# Designing an antibody against a ribosomal subunit interface protein

How does a binder grip a surface where acidic, basic and greasy side chains lie close together? That is the problem posed by this site on a bacterial ribosomal subunit interface protein, formed mainly by β-strands and a nearby loop. Covering nonpolar groups is favorable, but burying a polar group costs energy unless it finds a partner.

Target sequence: MQVQINTDKNIKGGVPLSNHVQALLETRLHRYRDRLTRIEAHLSDENGHKSGSGGDDKRCVMEARPRGLHPLAVTHVAGNLDQALTGACEKLERLLESTLSQLDDPRGKPLENFD

Starting antibody Fv: VH: QVQLVQSGAEVKKPGSSVKVSCKASGGSSSSLYMGWVRQAPGQGLEWVGSVNTVIGAPNYARKFQGRVTITADKSSNIAYMELTSLRFEDTAVYYCARSLTRTFDDGTYAYPYVYGVWGQGTTVTVSS VL: QSALTQPPSASGSPGQSVTISCTGTYNDVRNLKYVSWYQQHAGKVPKLMIFEVKSRPSGVPDRFSGSKSGNTASLTVSGLQAEDEADYYCSSEAGGGSYYVFGGGTKLTVL

The prefixes H: and L: mark the antibody's heavy and light chains, and residues without a prefix belong to the target. Numbering runs sequentially along each chain. All structures and changes in binding described here are computed, and none has been confirmed by measurement. Each round mutates the running best, which at first is the starting design.

## Round 1: H:Y33→E

H:Y33, in CDR-H1, hydrogen-bonds to E63 and rests against A73. Is H:Y33→E predicted to improve binding, or is it a liability?

It is a large predicted liability, and the model finds no reliable placement for the antibody. Glutamate probably brings negative charge too near E63, and it has no ring to cover A73.

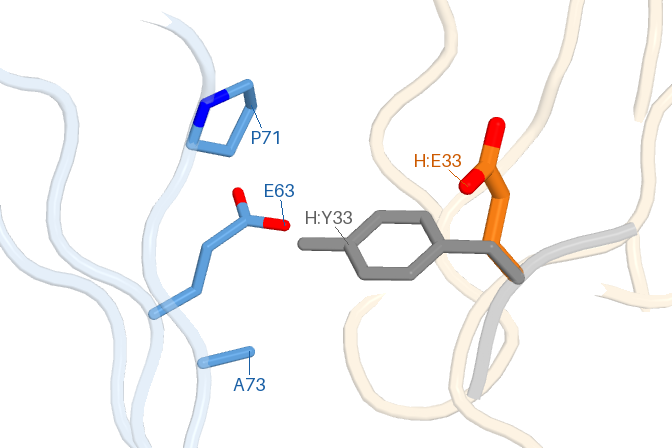
H:Y33→E is overlaid on the earlier pose near E63, P71 and A73, with the old side chain gray, the new one orange and target residues blue. Here and below, any dashes link polar atoms that lie close in one sampled model; a bond that most other predictions lack is treated as absent in the text.

## Round 2: H:N52→L and H:F104→L

H:N52, in CDR-H2, also hydrogen-bonds to E63, while H:F104, in CDR-H3, lies against R94 and L95. Are H:N52→L and H:F104→L together predicted to strengthen or weaken binding?

They are predicted to weaken it greatly, leaving the binding geometry uncertain. Leucine cannot donate a side-chain hydrogen bond to E63, and it offers less surface than phenylalanine. Either mutation, or both, could be responsible.

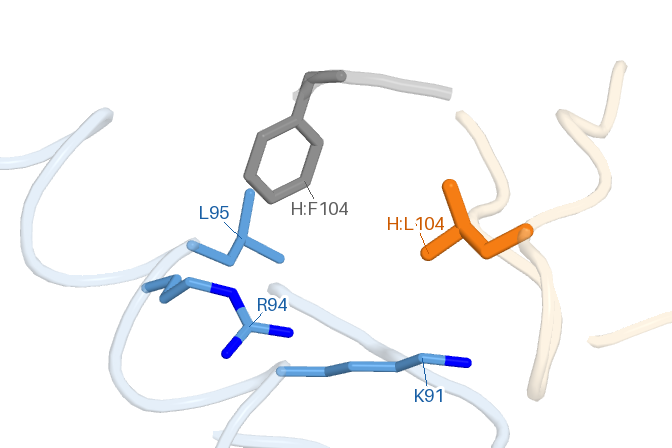
H:F104→L is overlaid on the earlier pose beside K91, R94 and L95.

## Round 3: H:Y33→R

The tyrosine that meets E63 and A73 now gives way to a positive residue. Would you expect H:Y33→R to make the antibody stick better?

No, predicted binding is far worse, and no dependable pose emerges. Arginine could in principle pair with E63, but R65 is nearby too. Since both charges fare badly, the position probably needs what tyrosine combines: a flat ring and a neutral hydrogen-bond donor.

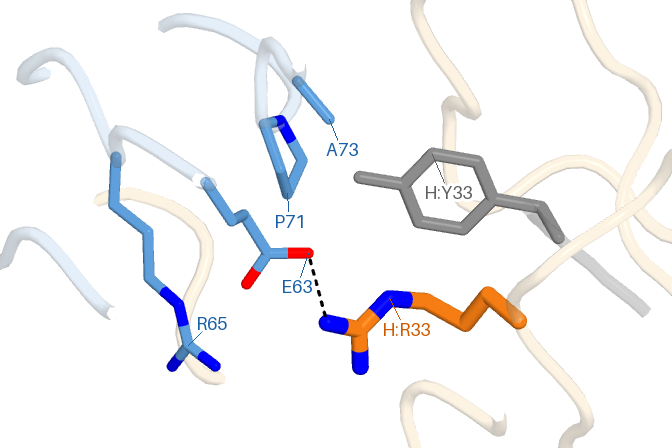
H:Y33→R is shown with E63, R65, P71 and A73.

## Round 4: H:L32→M and H:P112→I

H:L32, in CDR-H1, touches V61, and H:P112, in CDR-H3, sits against H70. In the model, do H:L32→M and H:P112→I help binding or hinder it?

They hinder it severely, and the complex cannot be modelled with confidence. Both positions stay hydrophobic, so shape may be what matters. Methionine is more flexible than leucine, and removing proline may loosen the loop, but the two effects cannot be separated.

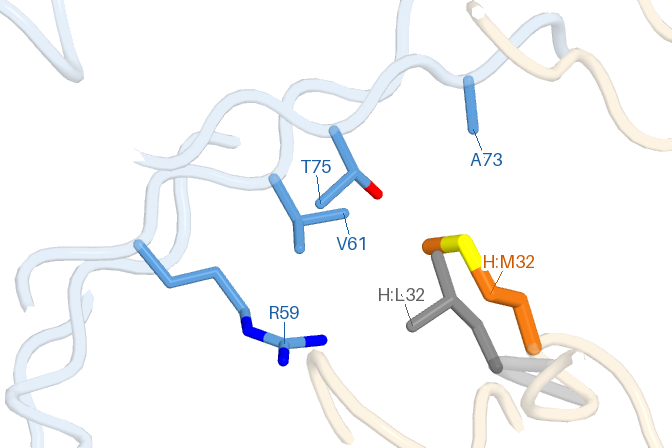
H:L32→M is shown with R59, V61, A73 and T75.

## Round 5: H:Y113→D

H:Y113, in CDR-H3, only grazes H70. Is the H:Y113→D variant predicted to bind more tightly or more weakly?

Much more weakly, with no trustworthy pose. So light a contact does not explain the loss. The ring may support the antibody's own loop structure in a way that a small, charged aspartate cannot.

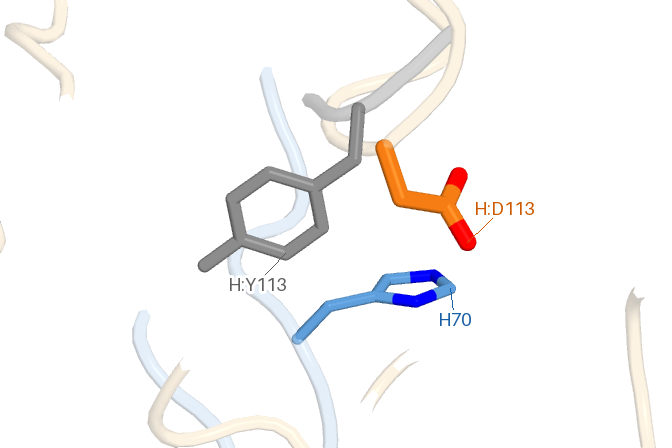
H:Y113→D is overlaid on the earlier pose next to H70.

## Round 6: H:V54→D

H:V54, in CDR-H2, nestles against H42 and V61. Should we expect H:V54→D to give a better grip on the target?

No, predicted binding stays roughly where it was. The aspartate keeps the V61 contact and forms a salt bridge with R59, but gives up H42. Elsewhere, H:Y113 reaches P71 and L:Y34 reaches L69, while the positive H:K74 ends up close to the positive R59. The gains and costs seem to cancel, and valine stays.

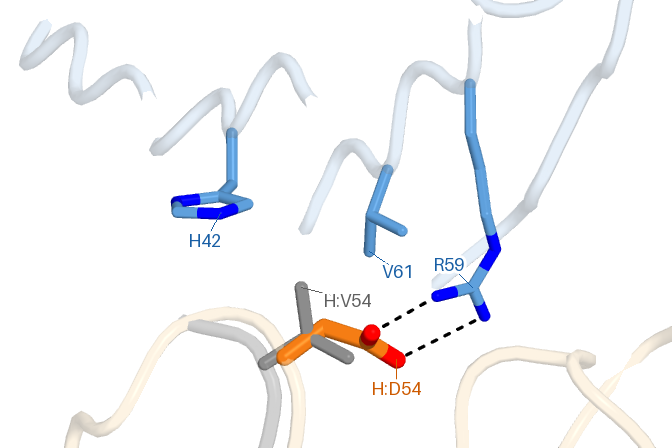
H:V54→D is shown with H42, R59 and V61.

## Round 7: H:I55→Y

H:I55, in CDR-H2, fits against E40, A41 and V61. Is H:I55→Y a predicted improvement or a liability?

It is a serious liability in the model, which no longer settles on a convincing pose. A long, rigid tyrosine probably cannot fit where the compact isoleucine meets the strands.

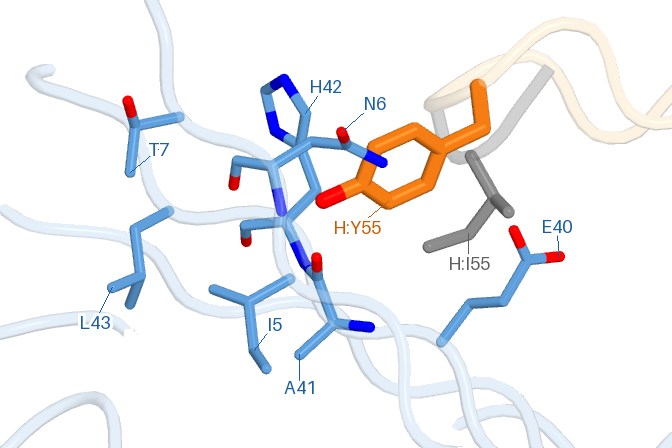
H:I55→Y is overlaid on the earlier pose near residues including E40, A41 and H42.

## Round 8: H:N52→D and H:F104→Y

The running best is still the starting design, with H:N52 bonded to E63 and H:F104 against R94 and L95. Are H:N52→D and H:F104→Y predicted to strengthen or weaken binding?

They are predicted to weaken it sharply, and the antibody's placement is again uncertain. Like the leucine of round 2, aspartate removes a donor for E63, and it may also repel that residue. This makes H:N52 a plausible cause, but H:F104 changes in both rounds, so neither is isolated.

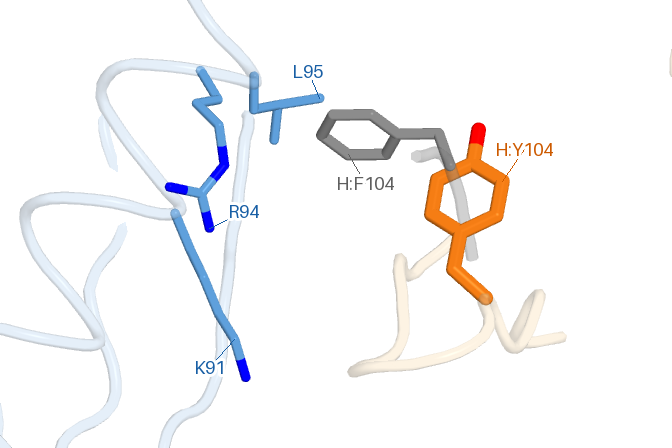
H:F104→Y is overlaid on the earlier pose beside K91, R94 and L95.

## Round 9: L:S55→K and L:S98→N

Neither L:S55, in CDR-L2, nor L:S98, in CDR-L3, makes lasting contact with the target. Would you expect L:S55→K and L:S98→N to make the antibody stick better?

Yes, predicted binding improves, and both mutations enter the running best. Neither new side chain touches the target consistently, so the contacts do not explain the gain, and neither mutation can be credited alone.

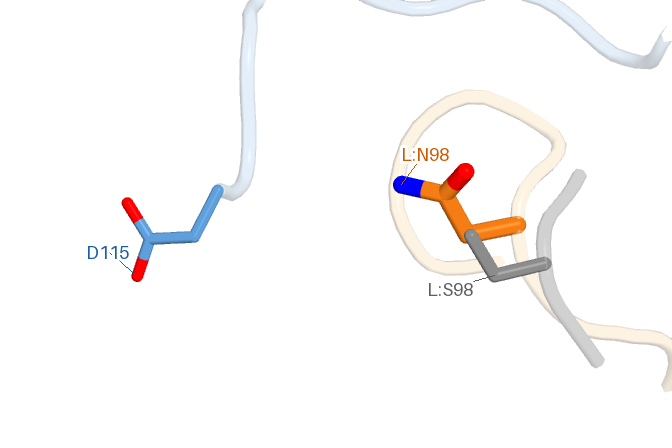
L:S98→N is shown with D115.

## Round 10: H:A110→Y and L:G95→W

In the new running best, H:A110 in CDR-H3 just brushes A73, and L:G95 in CDR-L3 has no persistent target contact. Are H:A110→Y and L:G95→W predicted to improve binding, or are they a liability?

The pair is a large predicted liability and is dropped. The tyrosine covers A73, V74 and T75, and the tryptophan meets G68 and L69, but the antibody shifts. L:G96 loses its backbone hydrogen bond with L69, and H:F104 leaves L95 and the target's S98. Making room for both rings may disturb the existing fit.

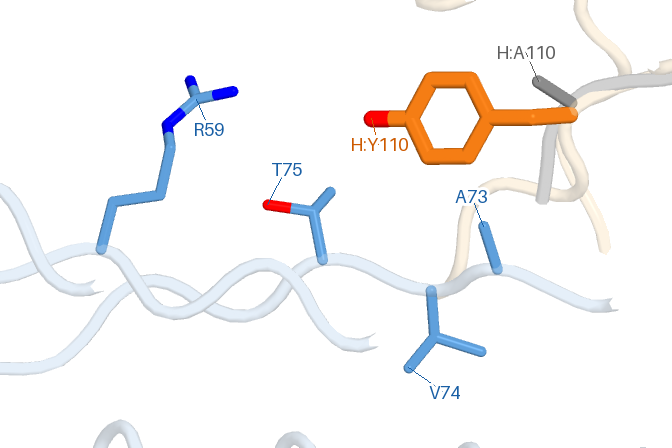
H:A110→Y is shown with R59, A73, V74 and T75.

## Round 11: L:G95→W

This time only L:G95, which has no regular partner on the target, changes. Is L:G95→W predicted to strengthen or weaken binding?

It is predicted to weaken it, though less than the pair does, so glycine stays. Tryptophan contacts L69, but the pose moves, parting H:I55 from A41 and H:F104 from L95 and S98. The loop probably needs glycine's small size or backbone freedom here.

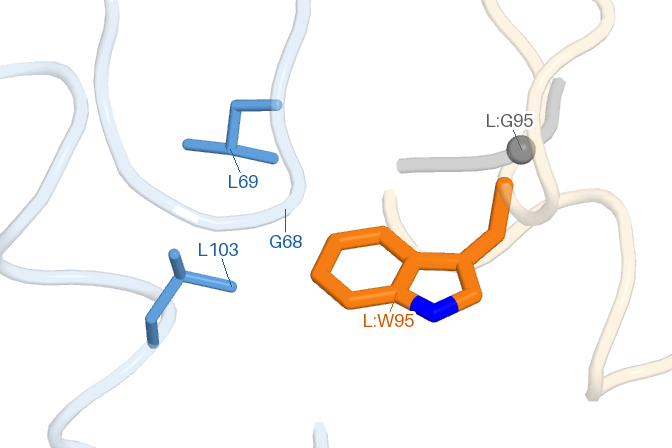
L:G95→W is shown near G68, L69 and L103, with the old binder overlaid on the new pose.

## Round 12: H:A57→K

H:A57, in CDR-H2, is at the edge of contact with R38, E40, E63 and R65. Should H:A57→K be expected to tighten the antibody's hold?

No, it makes predicted binding worse and is not kept. Lysine lies against E40 and forms a salt bridge with it, but also approaches R38. Meanwhile H:I55 loses A41 and H:F104 loses S98. Repulsion and disturbed packing probably outweigh the new ion pair.

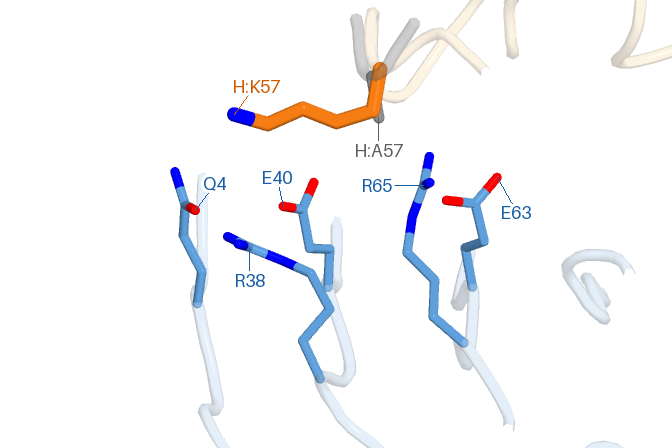
H:A57→K is shown with Q4, R38, E40, E63 and R65.

## Round 13: H:A110→Y

H:A110, which only skims A73, is now mutated by itself. In the model, does H:A110→Y improve binding, or is it a liability?

It improves predicted binding and joins the running best. The ring spreads over A73, V74 and T75, and the tyrosine hydrogen-bonds to T75. The pose shifts, costing H:F104 its contacts with L95 and S98 and H:Y109 its contact with V74, but the new interactions apparently more than compensate.

In round 10, the same tyrosine lacks the T75 hydrogen bond, and the pair fares worse than L:G95→W alone. The effects of the two mutations do not simply add.

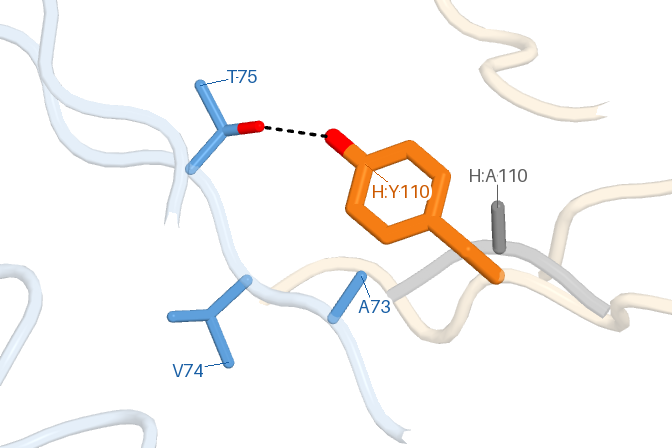
H:A110→Y is shown with A73, V74 and T75.

## Round 14: H:S99→G

H:S99, at the base of CDR-H3, has no sustained contact with the target. Is H:S99→G predicted to strengthen or weaken binding?

It is predicted to strengthen it and is carried forward. Glycine makes no stable target contact either, so the contacts offer no explanation. It may let the loop settle more comfortably.

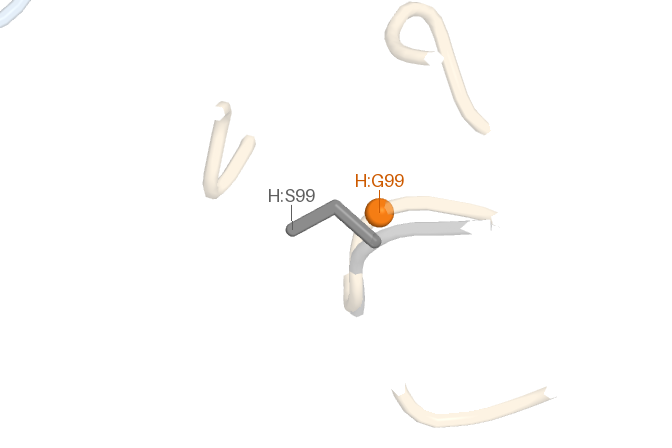
H:S99→G is shown with no target residue close enough to draw.

## The final design

The best design overall carries H:S99→G, H:A110→Y, L:S55→K and L:S98→N. It is predicted to bind far better than the start, and its interface is modelled with confidence.

Final sequence: VH: QVQLVQSGAEVKKPGSSVKVSCKASGGSSSSLYMGWVRQAPGQGLEWVGSVNTVIGAPNYARKFQGRVTITADKSSNIAYMELTSLRFEDTAVYYCARGLTRTFDDGTYYYPYVYGVWGQGTTVTVSS VL: QSALTQPPSASGSPGQSVTISCTGTYNDVRNLKYVSWYQQHAGKVPKLMIFEVKKRPSGVPDRFSGSKSGNTASLTVSGLQAEDEADYYCSSEAGGGNYYVFGGGTKLTVL

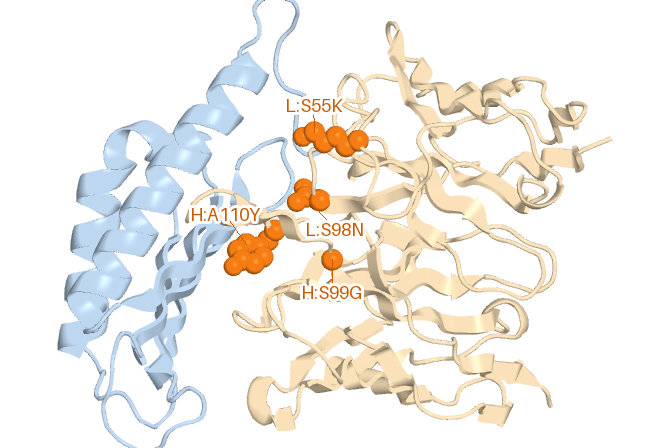
The final complex shows the target in pale blue, the antibody in pale orange and the mutated side chains as orange spheres.

## What this target wants from a binder

On the strands, the predictions favor neutral hydrogen-bond donors for E63, supplied by H:Y33 and H:N52, and compact hydrophobic side chains around V61, supplied by H:L32, H:V54 and H:I55. Of those three, H:V54 tolerates aspartate, without a net gain. The stretch from A73 to T75 suits a hydrogen-bonding aromatic residue, H:Y110. The final model also retains H:N59 bonded to R65 and the framework residue H:K74 paired with D8 and E46, though neither is tested by mutation.

At the target's loop, H70 is held by H:Y109, H:P112, H:Y113, L:Y34 and L:E93, while the backbone of L:G96 bonds to that of L69. Away from direct contact, the predictions favor glycine in place of H:S99, and L:K55 with L:N98 as a pair.

They argue against a charge replacing H:Y33, aspartate replacing H:Y113, lysine replacing H:A57, and bulky rings replacing H:I55 or L:G95. On a surface with such mixed charges, a new salt bridge is not enough by itself, and the predictions favor added contacts that suit the neighboring residues too.